User: The target is a DUF4248 domain-containing protein from Bacteroidales: MRQTKCIIVHLTGKRKTLAFGSIAAIFHHLTPEQVGCGYDYLRRAGLSGGGTVVTKRAIIQQTTLLTAPRGAGDGADD

The starting antibody Fv is: VH: QVQLVQSGAEVKKPGASVKVSCKAFGYTFTDHTIHWVRQAPGQGLEWVGWISPKPGWTNYAQKFQGRVTMTRDTSISTAYMELSRLRSDDTAVYYCARPDLDSTVLGIWGQGTMVTVSS VL: DIQMTQSPSSVSASVGDRVTIACRASESVDDDLNWYQQRPGKAPQLLIYAADNLESGVPSRFSGSGSGTDFTLTINSLQPEDFATYYCQQNYLTPWTFGGGTKLEIK

Folding the sequences together gives this model.
């Protein structure tokens, strides 16, 4: 079982949810204006400690992307 | 008053590069993205990309990937767009623009910089 | 990339007329559809954002409607200053894309 960091950004009022591998990845795809906060704010917000960041425009949480083990049993679904 | 002021017109030969500047006034430069949009004479608007001044990451339209570089100097609140290997169809007015906080889309525009590419 | 198609490409109208301009996205952009006005020799100006919200200072004769793929800009009772080119634009996904424009000309 691999553990991969995953940051979920739910754009409130848009019914749009995106998943990112890092805080940096968010700001390669969304502007601070769209997210409602900047990179430094989000880095300091304690996402890795289970915190939720709520902005005027988004709800942001870190979670773990769970994957199937590579080469185990039914590996053809990779 | 929030304002974006661009560098002056440029005339270039095919194969050269051009670097257009966009100086920001009236706001904290690192709080907002700068977008670049171009318009060929008599044509429509074309989004080139954006830069987020802190930490300096960019998103380019695929058409410009490999030819455009967007940078900034936060100490003088200035964004730059450099376009290389110029061709005659790169002749256009190049605008910088910033999103409004309320709309999150391009409410604040620079005056435009004409770039002419001719032999 | 999401393509934005505007129609008509141009329209002739008289002061006092009502004009409707259409914009169609190649896939859903929810309400992330914006309208800009551009007068000759000037930078574009934002008119409407998120399909139907007027930008501050924009006259109430402008209105927007639509969601998903089909959007309209309506100008009620045209004024002389409204003769310009109008662009729709989506900010749902990068690259942000503009429609081809609609030139509104005086008859």
């Amino acid at each position: 079982m691999r553990q991969t960091k995953c940051i979920i950004v739910h754009l409130t009022g848009k019914r749009k949810t995106l998943a990112f591998g890092s805080i940096a990845a968010i700001f390669h795809h969304l502007t601070p204006e769209q997210v409602g906060c900047g990179y430094d704010y989000l880095r300091r917000a304690g996402l890795s400690g289970g915190g939720t960041v709520v902005t005027k425009r988004a709800i942001i949480q870190q979670t773990t992307l769970l994957t199937a083990p590579r080469g185990a049993g039914d590996g053809a679904d990779d | 008053q929030v304002q974006l002021v661009q560098s002056g017109a440029e005339v270039k030969k095919p194969g050269a590069s051009v670097k257009v500047s966009c100086k920001a006034f009236g706001y904290t430069f690192t709080d907002h993205t700068i977008h670049w949009v171009r318009q060929a004479p008599g044509q429509g608007l074309e989004w080139v990309g954006w830069i987020s001044p802190k930490p300096g990451w960019t998103n380019y339209a695929q058409k410009f990937q490999g030819r455009v570089t967007m940078t900034r100097d936060t100490s003088i609140s200035t964004a730059y767009m450099e376009l290389s290997r110029l061709r005659s169809d790169d002749t256009a007015v190049y605008y910088c623009a910033r999103p409004d906080l309320d709309s999150t889309v391009l409410g604040i525009w620079g005056q435009g910089t004409m770039v002419t590419v001719s032999s | 990339d999401i393509q934005m198609t505007q129609s008509p490409s141009s329209v002739s109208a008289s002061v006092g007329d009502r004009v409707t301009i259409a914009c169609r996205a190649s896939e859903s952009v929810d309400d992330d559809l914006n309208w800009y006005q551009q007068r000759p020799g000037k930078a574009p100006q934002l008119l409407i954002y998120a399909a139907d919200n007027l930008e501050s200072g924009v006259p109430s004769r402008f209105s927007g409607s639509g969601s998903g793929t089909d959007f309209t800009l309506t100008i009620n009772s045209l004024q002389p200053e409204d003769f310009a080119t109008y662009y729709c634009q989506q900010n749902y996904l990068t690259p942000w894309t503009f429609g081809g424009g609609t030139k509104l000309e005086i008859k």

Where do they meet?

Expert: Heavy-chain residues carry H:, light-chain residues L: and target residues no prefix, with each chain numbered sequentially. The heavy loops cover the largely helical stretch from Ala24 to Asp40 and reach Arg57, with H:Thr33, H:Pro99 and H:Thr104 gathered around Glu33. The light loops meet Gln34, Lys14 in a loop and Lys16 on a strand. All structures and outcomes here are computed, and none is experimentally measured.

User: How does L:D32G with L:W96L look for binding?

Expert: Poor; predicted binding deteriorates sharply. L:Asp32 forms a salt bridge with Lys14, which glycine cannot do, and L:Trp96 grazes Thr31 and Gln34. This design cannot be placed reliably on the target, and either change could be responsible.

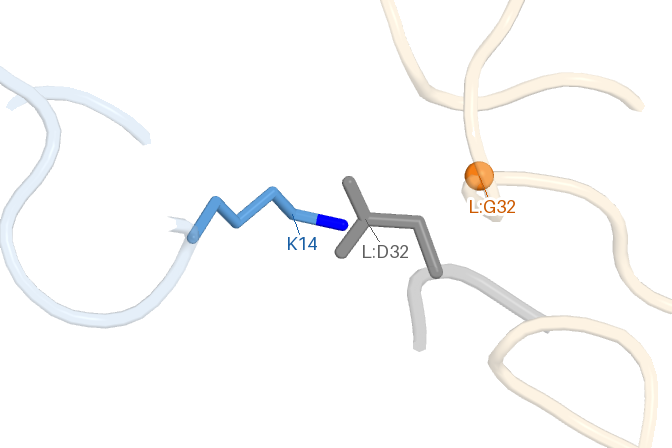
L:D32G is shown beside Lys14, with the old side chain gray, the new one orange and target residues blue. The close-ups each come from a single predicted structure, whose polar contacts are dashed; the text follows the consensus of the predictions, so the two can differ.

User: Is the L:L93F design a stronger or weaker binder than the start?

Expert: Neither; it is predicted to bind about equally. L:Leu93 has no consistent partner, whereas phenylalanine reaches Leu18. Meanwhile H:Trp50 loses Leu30, perhaps offsetting that hydrophobic gain. The start remains the working design.

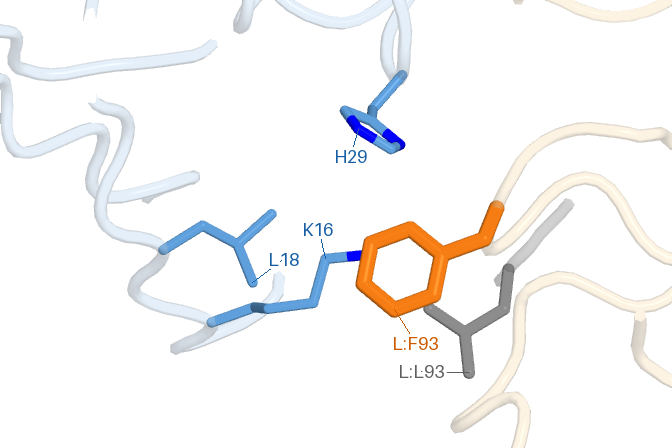
L:L93F is shown with Lys16, Leu18 and His29.

User: Do H:K54H and H:T104G leave affinity intact?

Expert: No, predicted affinity drops steeply. H:Lys54 pairs with the charge of Asp40, and H:Thr104 rests against Glu33 and Arg57. No dependable complex emerges, but a mostly neutral histidine and a glycine plausibly give up both interactions.

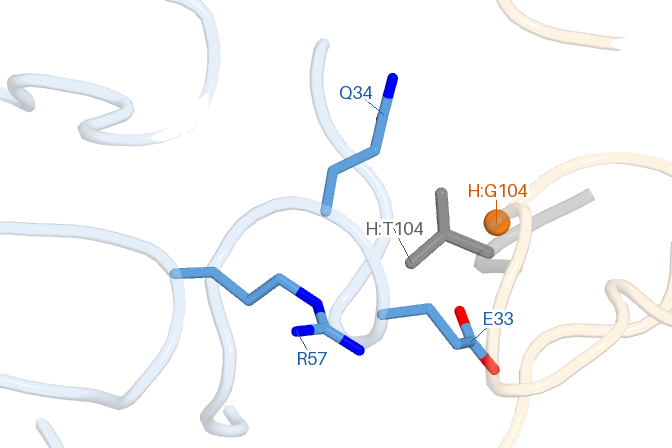
H:T104G is shown with Glu33, Gln34 and Arg57.

User: Would H:T33S with H:T104G count as affinity-maturing?

Expert: No, the pair severely erodes predicted affinity. H:Thr33 lies against Thr31 and Pro32 and hydrogen-bonds to Glu33 through both backbone and side chain. Serine keeps the hydroxyl but lacks the methyl, while glycine strips H:Thr104 of both. Lost packing is a possible cause, though the new arrangement is uncertain.

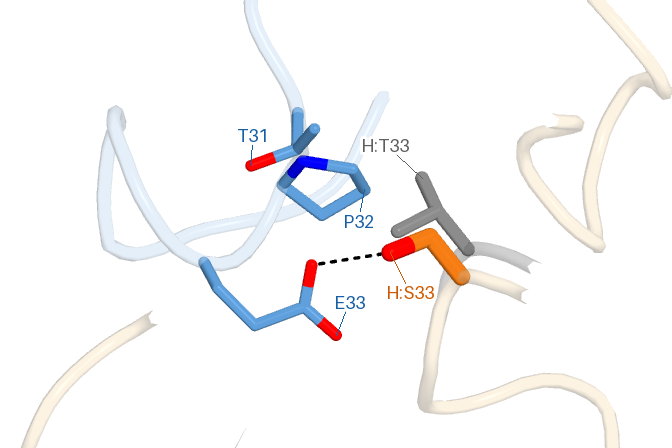
H:T33S is shown with Thr31, Pro32 and Glu33.

User: Do H:W50Y and H:P99Y make a better or worse binder?

Expert: A far worse one, by prediction. H:Trp50 covers Leu30 and Thr31, and H:Pro99 touches Glu33. A smaller ring at the first site or crowding at the second could spoil the fit, but there is no trustworthy structure to check.

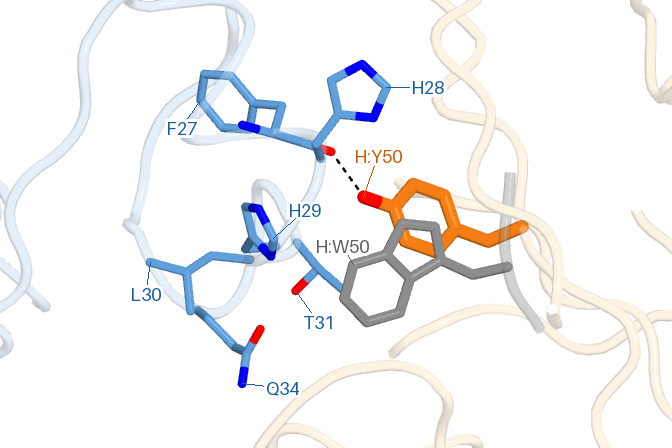
H:W50Y is shown with Phe27 through Thr31, and Gln34.

User: Is H:T104S with L:W96Y a downgrade?

Expert: Yes, a large predicted downgrade. Both changes are conservative, removing a methyl beside Glu33 and Arg57 and shrinking the ring near Thr31 and Gln34. Even so, the antibody finds no convincing position, leaving the cause unresolved.

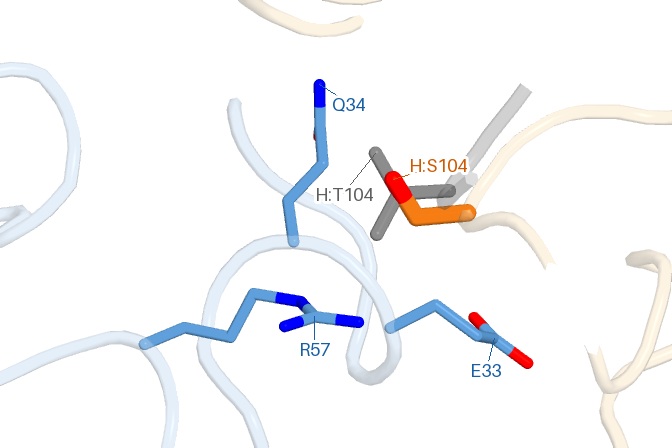
H:T104S is shown with Glu33, Gln34 and Arg57.

User: How does L:Y92T look?

Expert: Promising: predicted binding improves greatly. In CDR-L3, L:Tyr92 leans on Lys16 and hydrogen-bonds to it through the backbone, whereas threonine uses its side chain. H:Trp50 also trades Leu30 for Phe27 and Pro32, and H:Pro55 gains Asp40. A compact polar partner for the lysine may let the whole Fv settle better. This becomes the working design.

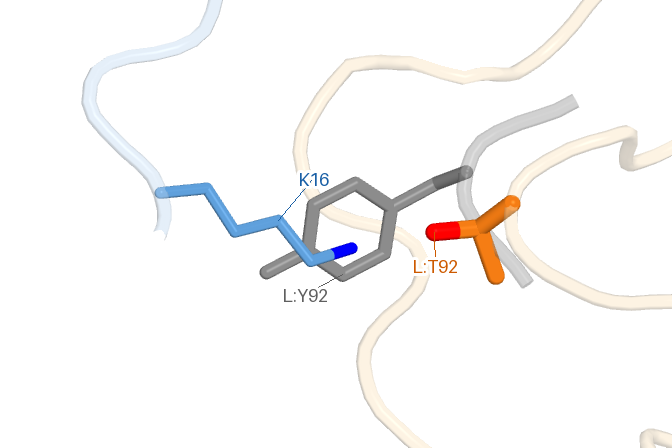
L:Y92T is shown beside Lys16.

User: With L:D31W and L:W96Q, is it stronger or weaker?

Expert: Weaker, as modelled. L:Asp31 gives up its salt bridge to Lys14, and the tryptophan finds no lasting contact. L:Trp96 sits against Thr31, while glutamine only brushes Thr31 and Gln34. H:Pro55 also loses Asp40. Lost charge pairing and looser packing could each contribute.

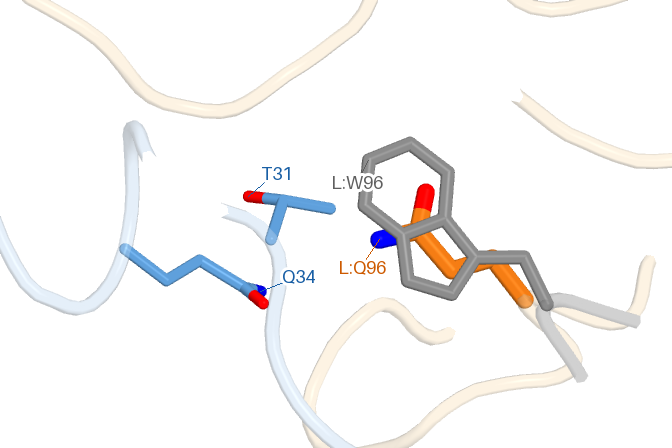
L:W96Q is shown with Thr31 and Gln34.

User: Does affinity survive H:W50V with L:D32Q?

Expert: No, computed affinity falls a long way. The broad ring of H:Trp50 spans Phe27, Thr31 and Pro32, and valine holds none of them. Glutamine touches Lys14 but lacks the charge for L:Asp32's salt bridge. The two losses cannot be weighed separately.

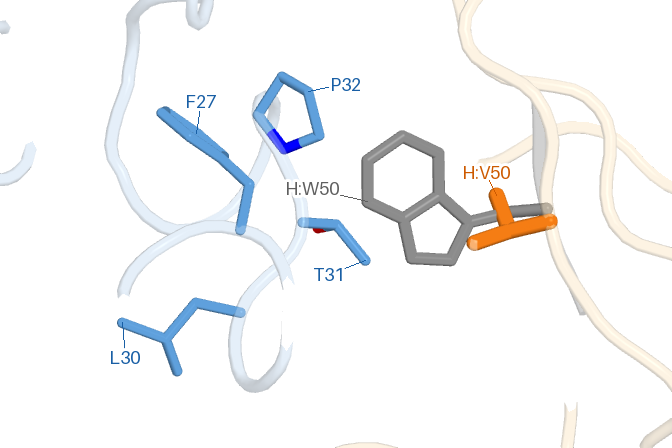
H:W50V is shown with Phe27, Leu30, Thr31 and Pro32.

User: Would H:P99A with H:V105T mature affinity?

Expert: Yes, predicted affinity rises, and both changes join the working design. Alanine touches Glu33 just as proline does, and neither H:Val105 nor its replacement engages the target consistently. L:Asp32 gains packing against Lys14, but the contacts explain little. CDR-H3 may simply sit more comfortably.

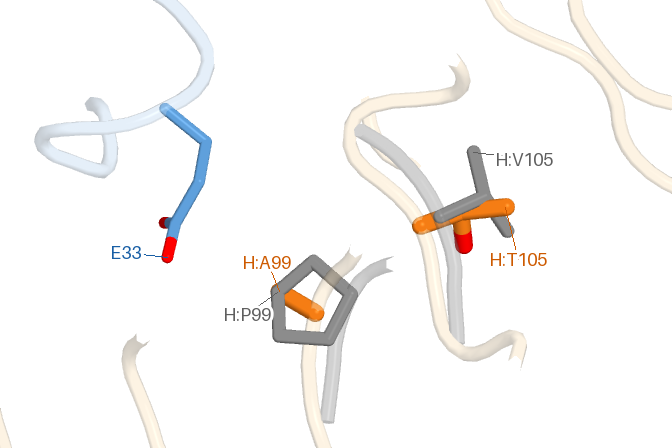
H:P99A and H:V105T are shown with Glu33.

User: Is the binder better or worse with H:T104S and L:N91S?

Expert: Much worse, the prediction says. H:Thr104 now nestles among Glu33, Gln34 and Arg57, and the backbone of L:Asn91 hydrogen-bonds to Gln34. Serine could in principle keep a backbone bond, which casts suspicion on the missing threonine methyl, but no reliable complex confirms that.

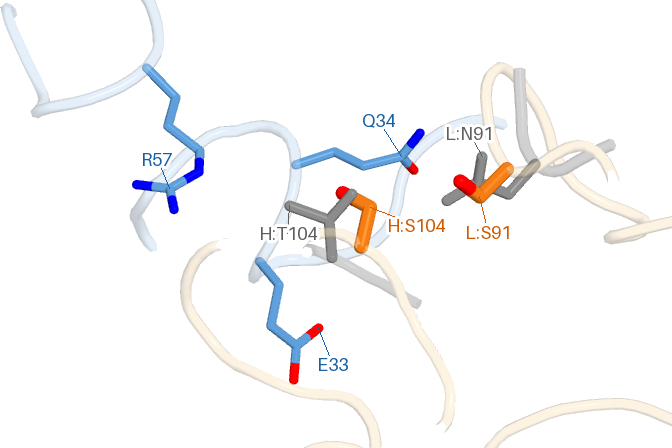
H:T104S and L:N91S are shown with Glu33, Gln34 and Arg57.

User: Should H:N59F with L:W96R be considered a downgrade?

Expert: Yes, a severe one is predicted. H:Asn59 hydrogen-bonds to the backbone of His28, which a phenylalanine side chain cannot do. Arginine puts a charge where L:Trp96 meets Thr31. Either could disrupt the fit, and the resulting geometry is unclear.

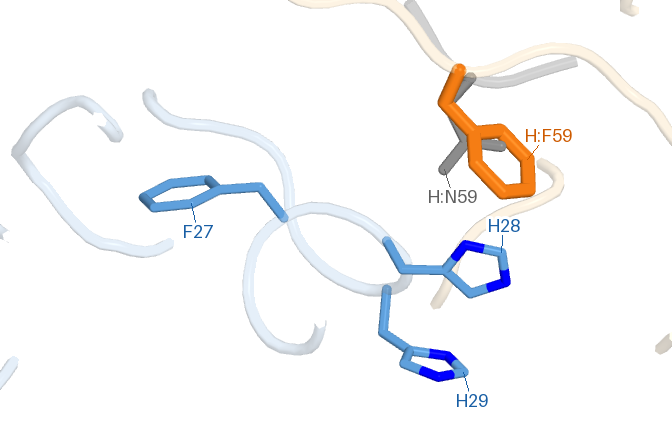
H:N59F is shown with Phe27, His28 and His29.

User: How does H:T104N look on its own?

Expert: Poor; modelled binding deteriorates greatly. Asparagine keeps Glu33 and Gln34 and adds a hydrogen bond to Thr31, but no longer rests against Arg57. Elsewhere, H:Asp102 gains a salt bridge to Arg57 and L:Asp32 loses its packing against Lys14. Threonine's branched shape seems to matter more than extra polar contacts.

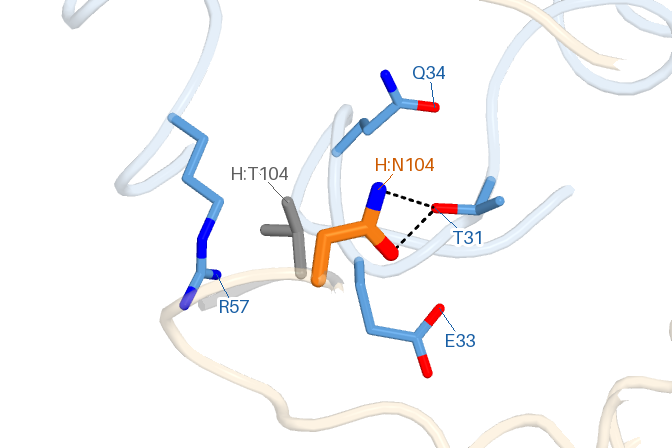
H:T104N is shown with Thr31, Glu33, Gln34 and Arg57.

User: Is L:D30W stronger or weaker than the working design?

Expert: It is expected to be weaker. The salt bridge from L:Asp30 to Lys16 gives way to a ring lying along that lysine. H:Trp50 also shifts from Pro32 to Leu30, and L:Thr94 loses a backbone bond with His29. Charge appears to suit this position better than bulk.

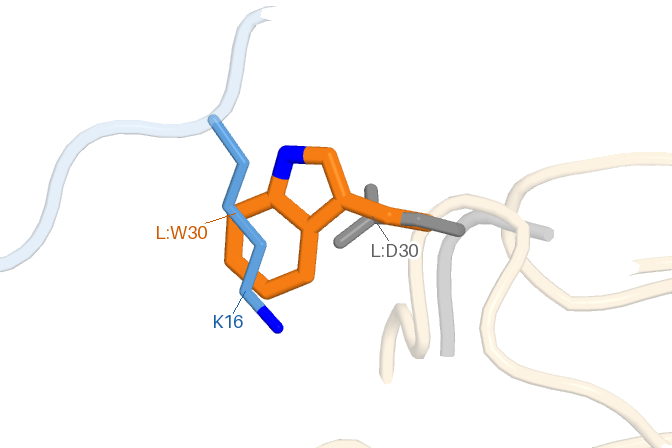
L:D30W is shown beside Lys16.

User: Do H:P55D and L:T94S leave affinity unchanged?

Expert: No, predicted affinity actually increases, and both are carried forward. H:Pro55 only lies against Asp40, while aspartate adds hydrogen bonds to the backbone of Tyr39 and Asp40, despite the nearby like charge. Serine keeps L:Thr94's contacts with His29 and moves a hydrogen bond from the backbone of His28 to that of His29. Either change may supply the gain.

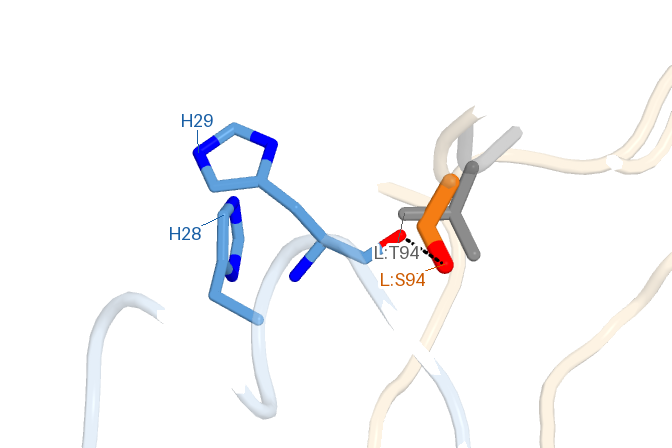
L:T94S is shown with His28 and His29.

User: Is H:L101I with L:D31N a downgrade?

Expert: No, essentially a lateral move in predicted binding. H:Leu101 bonds to Arg57 through its backbone, as does isoleucine. Asparagine turns L:Asp31's salt bridge with Lys14 into a hydrogen bond, which may suffice, although L:Asp32 and L:Ser94 lose some contacts. Neither change is kept.

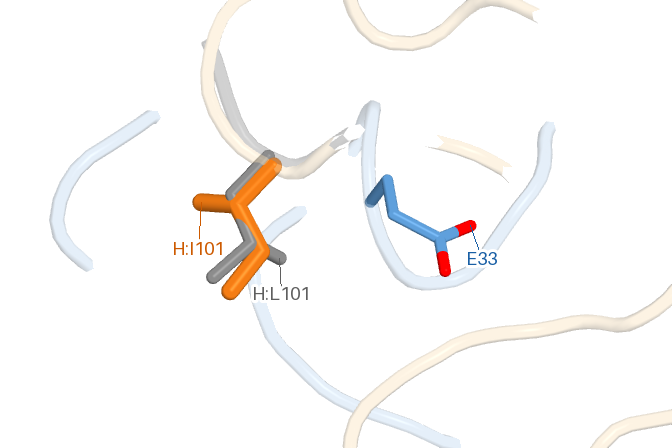
H:L101I is shown with Glu33.

User: Which design ranks highest overall?

Expert: The one carrying H:P55D, H:P99A, H:V105T, L:Y92T and L:T94S. It has a confidently modelled interface and is predicted to bind far better than the start: VH: QVQLVQSGAEVKKPGASVKVSCKAFGYTFTDHTIHWVRQAPGQGLEWVGWISPKDGWTNYAQKFQGRVTMTRDTSISTAYMELSRLRSDDTAVYYCARADLDSTTLGIWGQGTMVTVSS VL: DIQMTQSPSSVSASVGDRVTIACRASESVDDDLNWYQQRPGKAPQLLIYAADNLESGVPSRFSGSGSGTDFTLTINSLQPEDFATYYCQQNTLSPWTFGGGTKLEIK

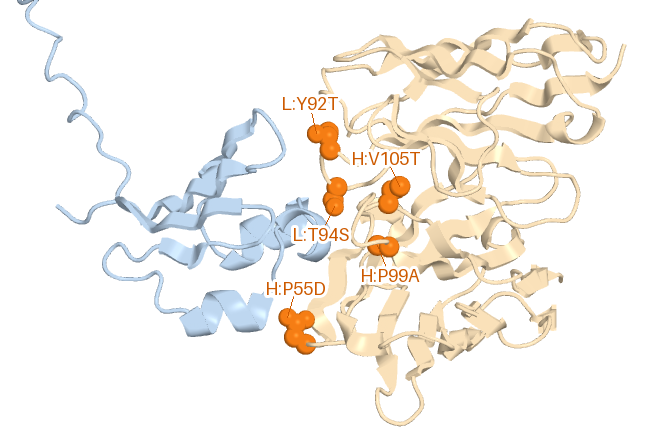
The whole complex shows the target in pale blue, the binder in pale orange and the changed side chains as orange spheres.

User: What does this target want from a binder?

Expert: The predictions favor a close fit around Thr31 to Gln34, with threonines at H:33 and H:104, a small residue at H:99, and tryptophans at H:50 and L:96. H:Trp57, never varied, covers Ala24, Phe27 and Tyr39. They also favor short polar side chains that reach the target's backbone, namely H:Asp55, H:Asn59 and L:Ser94, while the CDR-H3 backbone holds Arg57. Lys14 and Lys16 are best met by L:Thr92 and the aspartates at L:30 to L:32, though asparagine appears tolerated at L:31.

They disfavor swapping those aspartates for bulky aromatics, replacing the central tryptophans, or altering H:Thr104 even modestly. The evidence is most direct for L:Thr92, L:Asp30 and H:Thr104, each varied alone; the other preferences rest on paired changes or modelled contacts.